# Seventeen Letters of Side-Chain Chemistry: A Minibinder for MntR

The target was the HTH-type transcriptional regulator MntR from Bacillota.

Target sequence: MPTPSMEDYIEQIYMLIESKGYARVSDIAEALEVHPSSVTKMVQKLDKDDYLNYEKYRGLILTAQGKKIGKRLVYRHELLEQFLGIIGVEKENIYQDVEGIEHHLSWNSIDRIGDLVQYFEKDPDREKELKKIQQQTE

Starting minibinder: MRRRRRSGELDAIERYFISKAHYYGYRYIRLRRRVAETGSGDDPANIEELERLYEVVILRLELLREYRRRKRRQ

All structures and binding changes described here were predicted by computer, and none was measured in the laboratory.

## 1. Y26E

Tyr26, in the binder's first helix, rested against target Glu92 and Tyr95. Following Y26E, the target was predicted to be bound far more weakly than by the starting design, which remained the current lead. No reliable complex emerged. The mutation removed an aromatic surface and probably set a negative charge against Glu92.

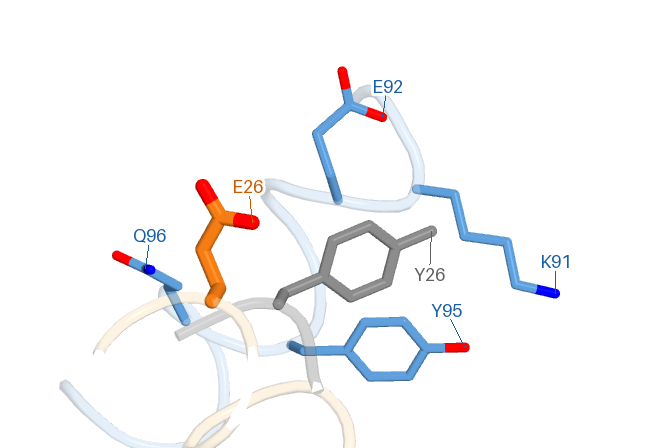
Y26E near target Lys91, Glu92, Tyr95 and Gln96, with the old side chain gray, the new one orange and target residues blue. These views use one predicted model apiece and draw its polar contacts as dashes; some don't hold up in repeat predictions, and the text doesn't count them.

## 2. L59V

Leu59, in the binder's second helix, touched target Glu30. Introducing L59V left predicted binding about the same, and the lead was unchanged. Valine still reached Glu30, suggesting that this contact did not need leucine's extra length.

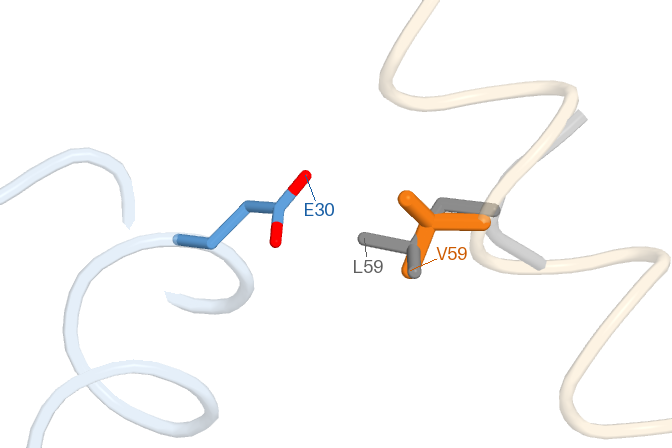
L59V beside target Glu30.

## 3. Y23D

Binder Tyr23, in the first helix, lay across target Tyr95, Gln96 and Glu99. The predicted effect of Y23D on binding was strongly negative, and it was discarded. The model could not place this variant with confidence. Aspartate was probably too short to cover the patch and repelled by Glu99.

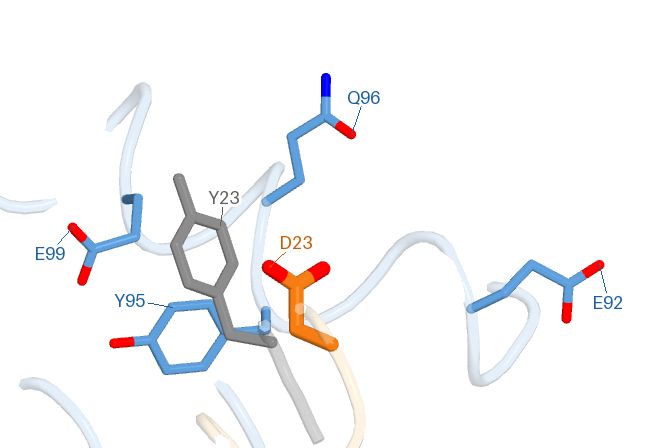
Y23D with target Glu92, Tyr95, Gln96 and Glu99.

## 4. A12P

Ala12, in the binder's first helix, only grazed target Val74 and Glu78. Following A12P, the target was expected to be bound about as well as by the current lead, which stayed in place. Proline settled against Glu78. It often disrupts helices, but may have been tolerated this near the start of one.

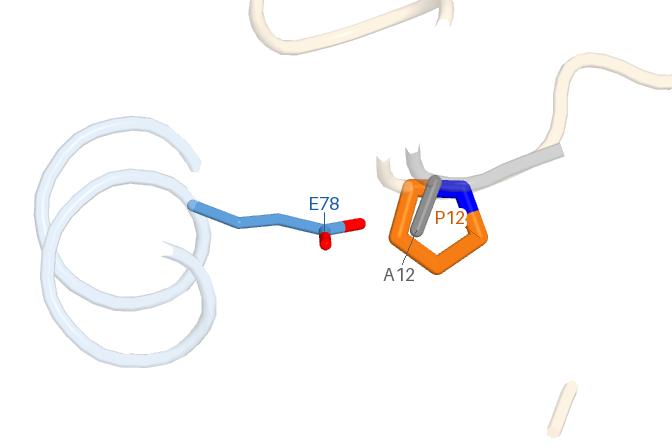
A12P beside target Glu78.

## 5. Y26M

This variant returned to binder Tyr26, the neighbor of target Glu92 and Tyr95. Introducing Y26M lowered predicted binding, so tyrosine stayed. Methionine made no lasting contact, and binder Arg60 lost its hydrogen bond to target Gln12. Since an uncharged replacement also fared poorly, the ring itself probably mattered, with glutamate's charge an added penalty.

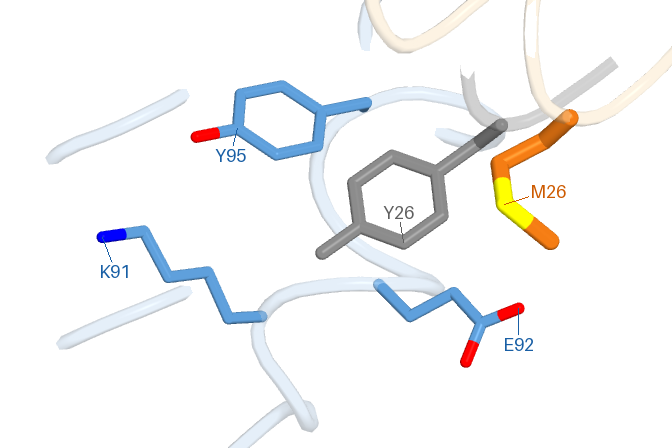
Y26M with target Lys91, Glu92 and Tyr95.

## 6. R30M and E66K

Binder Arg30, in the first helix, formed a salt bridge with target Glu92 and a hydrogen bond with Gln96. Binder Glu66, in the second, brushed target Ser19. The combined effect of R30M and E66K on modelled binding was negative, and neither was kept. Met30 had no steady partner, while Lys66 brought its positive charge close to target Lys20. Either change could have been responsible.

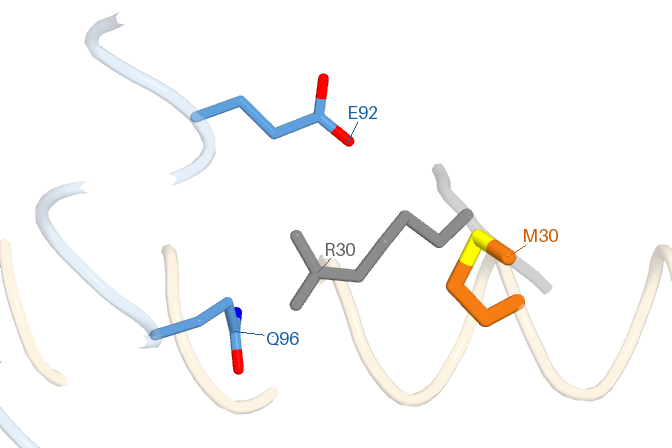
R30M with target Glu92 and Gln96.

## 7. L63K

Leu63, in the binder's second helix, nestled against target Leu16, Ser19 and Lys20, and its backbone hydrogen-bonded to that serine. Following L63K, the target was predicted to be bound less well than by the current lead, which was retained. The binding arrangement became uncertain. Lysine likely suited neither the nonpolar Leu16 nor the positive Lys20.

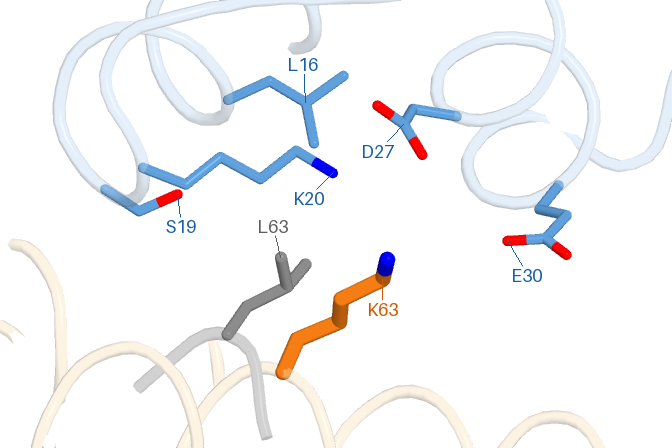
L63K with target Leu16, Ser19, Lys20, Asp27 and Glu30.

## 8. K20M and L59Y

Binder Lys20, in the first helix, formed a salt bridge with target Glu99, while binder Leu59 touched Glu30. Introducing K20M and L59Y reduced computed binding, and both were dropped. Met20 leaned on target Tyr95 instead, Tyr59 made only glancing contacts, and binder Ser19 lost its hydrogen bond to target His77. The missing salt bridge was a plausible cause, although the bulky tyrosine may have contributed.

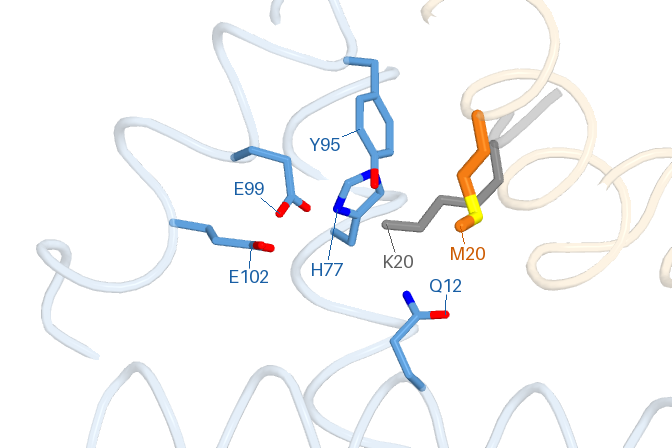
K20M with target Gln12, His77, Tyr95, Glu99 and Glu102.

## 9. F17I

Phe17, in the binder's first helix, pressed against target Met15 and Ser19. The predicted effect of F17I on binding was positive, and this variant became the current lead. Isoleucine scarcely reached either residue, and binder Leu63 lost its backbone hydrogen bond, so the contacts did not explain the gain. A smaller side chain may have let the helix seat more easily.

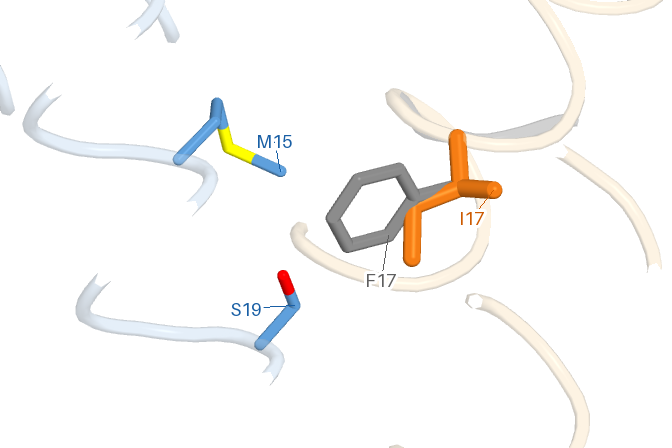
F17I beside target Met15 and Ser19.

## 10. A12L and I13L

In the binder's first helix, Ala12 now only skimmed target Glu78, while Ile13 lay against Met15 and Glu18. Following A12L and I13L, the target was predicted to be bound better than by the current lead, and both were carried forward. Leu12 reached target Val74, Tyr75 and Glu78, and Leu13 added target Ser19 to its contacts. Broader nonpolar packing probably outweighed the loss of binder Arg15's salt bridge to Glu78, though neither mutation could be credited alone.

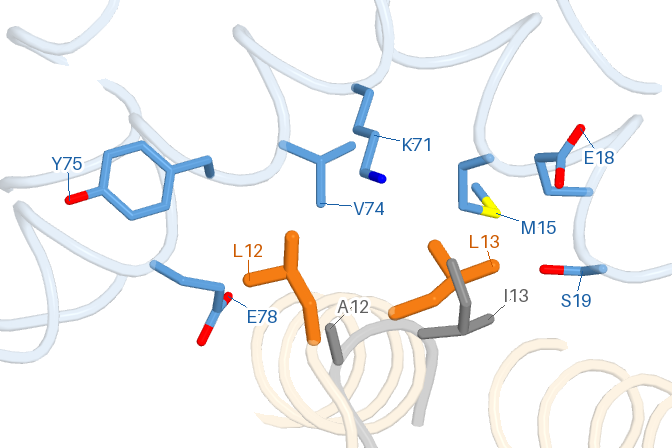
A12L and I13L with target Met15, Glu18, Ser19, Lys71, Val74, Tyr75 and Glu78.

## 11. Y23H

Binder Tyr23 still covered target Tyr95, Gln96 and Glu99. Introducing Y23H left expected binding essentially intact, and the lead kept its tyrosine. Histidine held on to Tyr95 and Glu99, while binder His22 gained a hydrogen bond to Tyr95. A smaller ring apparently supplied enough of the flat surface that aspartate had lacked.

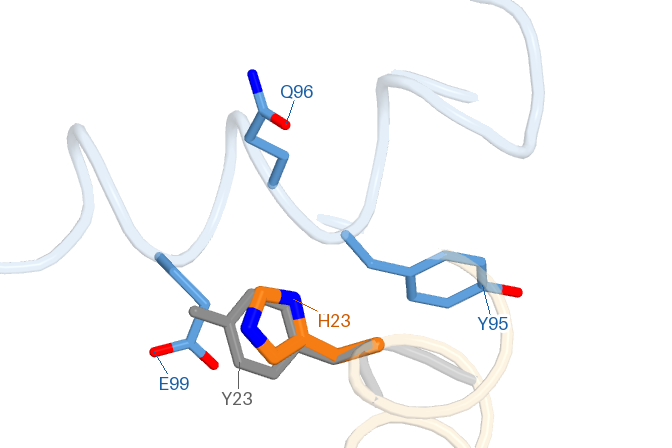
Y23H with target Tyr95, Gln96 and Glu99.

## 12. Y23D and R60L

This variant altered binder Tyr23, on that same patch, and Arg60 of the second helix, which now formed a salt bridge with target Glu30. The effect of Y23D and R60L on predicted binding was severely negative, and the pair was rejected. No dependable binding mode was found. Y23D alone had been similarly damaging in the starting design, so little could be concluded about R60L.

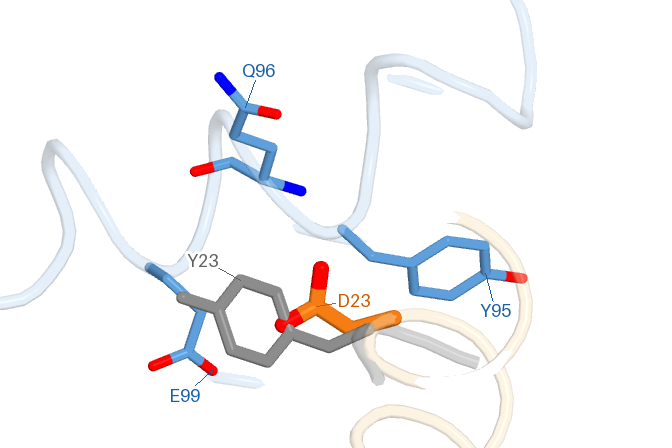
Y23D with target Tyr95, Gln96 and Glu99, the variant overlaid on the earlier design's pose.

## 13. Y16R

Tyr16, in the binder's first helix, hydrogen-bonded to target Glu11 and Gln12 and was wedged among Met15, Val74, His77 and Glu78. Following Y16R, the target was predicted to be held more weakly than by the current lead, which was preserved. Arginine formed salt bridges with target Glu11, Glu99 and Glu102, but gave up Gln12 and Glu78, and binder Leu12 slipped off Val74. The new charge pairs seemingly could not replace the fit of the ring.

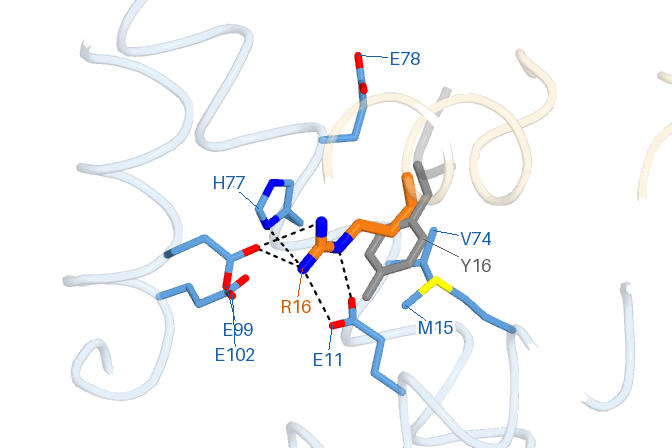
Y16R with target Glu11, Met15, Val74, His77, Glu78, Glu99 and Glu102.

## 14. R15E

Arg15, in the binder's first helix, rested on target Glu78. Introducing R15E sharply lowered predicted binding, and arginine was kept. Glutamate still lay against Glu78, while the binder's Leu12, Ser19 and Tyr26 lost contact with target Val74, Tyr95 and Lys91, respectively. Repulsion between the neighboring acids may have shifted the helix.

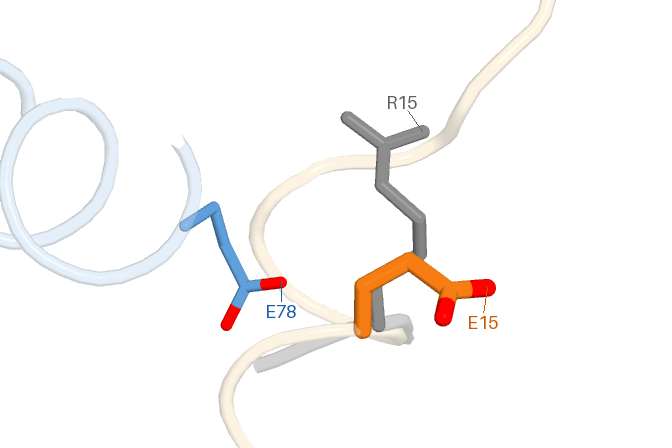
R15E beside target Glu78.

## 15. Y67E

Tyr67, in the binder's second helix, leaned on target Ser19. The computed effect of Y67E on binding was strongly negative, leaving the lead unchanged. The model no longer settled on a convincing complex. Losing the ring and adding an acid near target Glu18 may both have hurt.

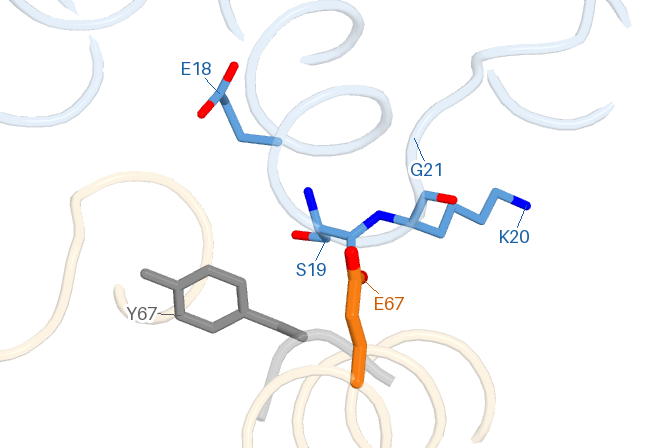
Y67E with target Glu18, Ser19, Lys20 and Gly21, the variant overlaid on the earlier design's pose.

## 16. K20R

Binder Lys20 touched target His77 and formed its salt bridge with Glu99. Following K20R, the target was predicted to be bound more tightly, and the variant became the current lead. Arginine kept the salt bridge but added no partners, so the contacts alone did not account for the gain. Its broad guanidinium group may have engaged the carboxylate more favorably.

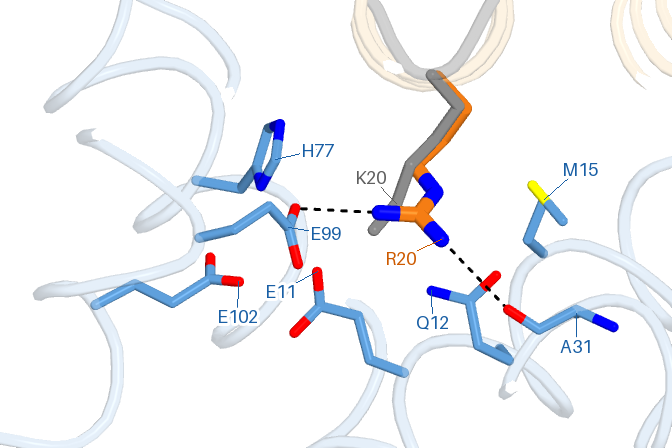
K20R with target Glu11, Gln12, Met15, Ala31, His77, Glu99 and Glu102.

## 17. R20L

The newly installed binder Arg20 paired with target Glu99. Introducing R20L greatly reduced predicted binding, and arginine was retained. The variant could not be positioned reliably. Consistent with the earlier variant containing Met20, this acidic site appeared to need a positive partner.

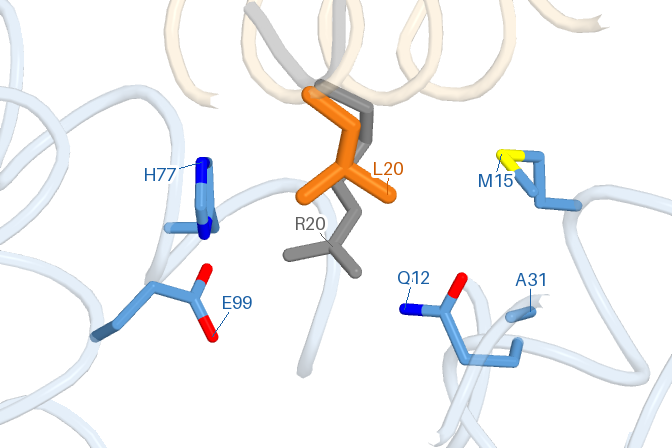
R20L with target Gln12, Met15, Ala31, His77 and Glu99, the variant overlaid on the earlier design's pose.

## The resulting design and what MntR favored

The best design combined A12L, I13L, F17I and K20R. It had a confidently modelled interface and was predicted to bind far better than the starting design.

Final minibinder: MRRRRRSGELDLLERYIISRAHYYGYRYIRLRRRVAETGSGDDPANIEELERLYEVVILRLELLREYRRRKRRQ

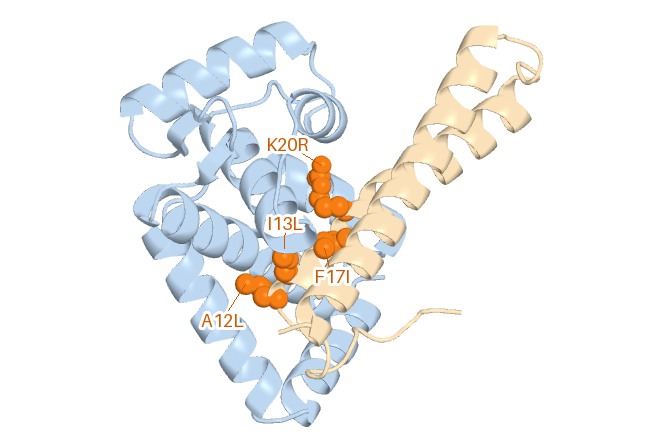
The whole final complex, with the target pale blue, the binder pale orange and side chains that differ from the start as orange spheres.

The predictions favored a first helix that combined rings with positive charges. They preferred tyrosine at binder position 16, between target Met15 and His77, and at 26, against Tyr95. Position 23 accepted tyrosine or histidine. Arginine was preferred at 20, facing target Glu99, and was worth keeping at 15, beside Glu78. Leucines at 12 and 13, tested only together, and isoleucine at 17 suited the surface around target Val74 and Met15.

On the second helix, the predictions favored keeping Leu63 and Tyr67 against the region around target Ser19, while position 59 also tolerated valine. The value of binder Arg30 and Arg60 was never isolated.

The clearest things to avoid were acids at binder positions 15, 23, 26 and 67, a nonpolar residue at 20, and lysine at 63. Although this face of MntR was rich in glutamate, extra salt bridges did not improve predicted binding when they came at the cost of the well-seated ring at position 16.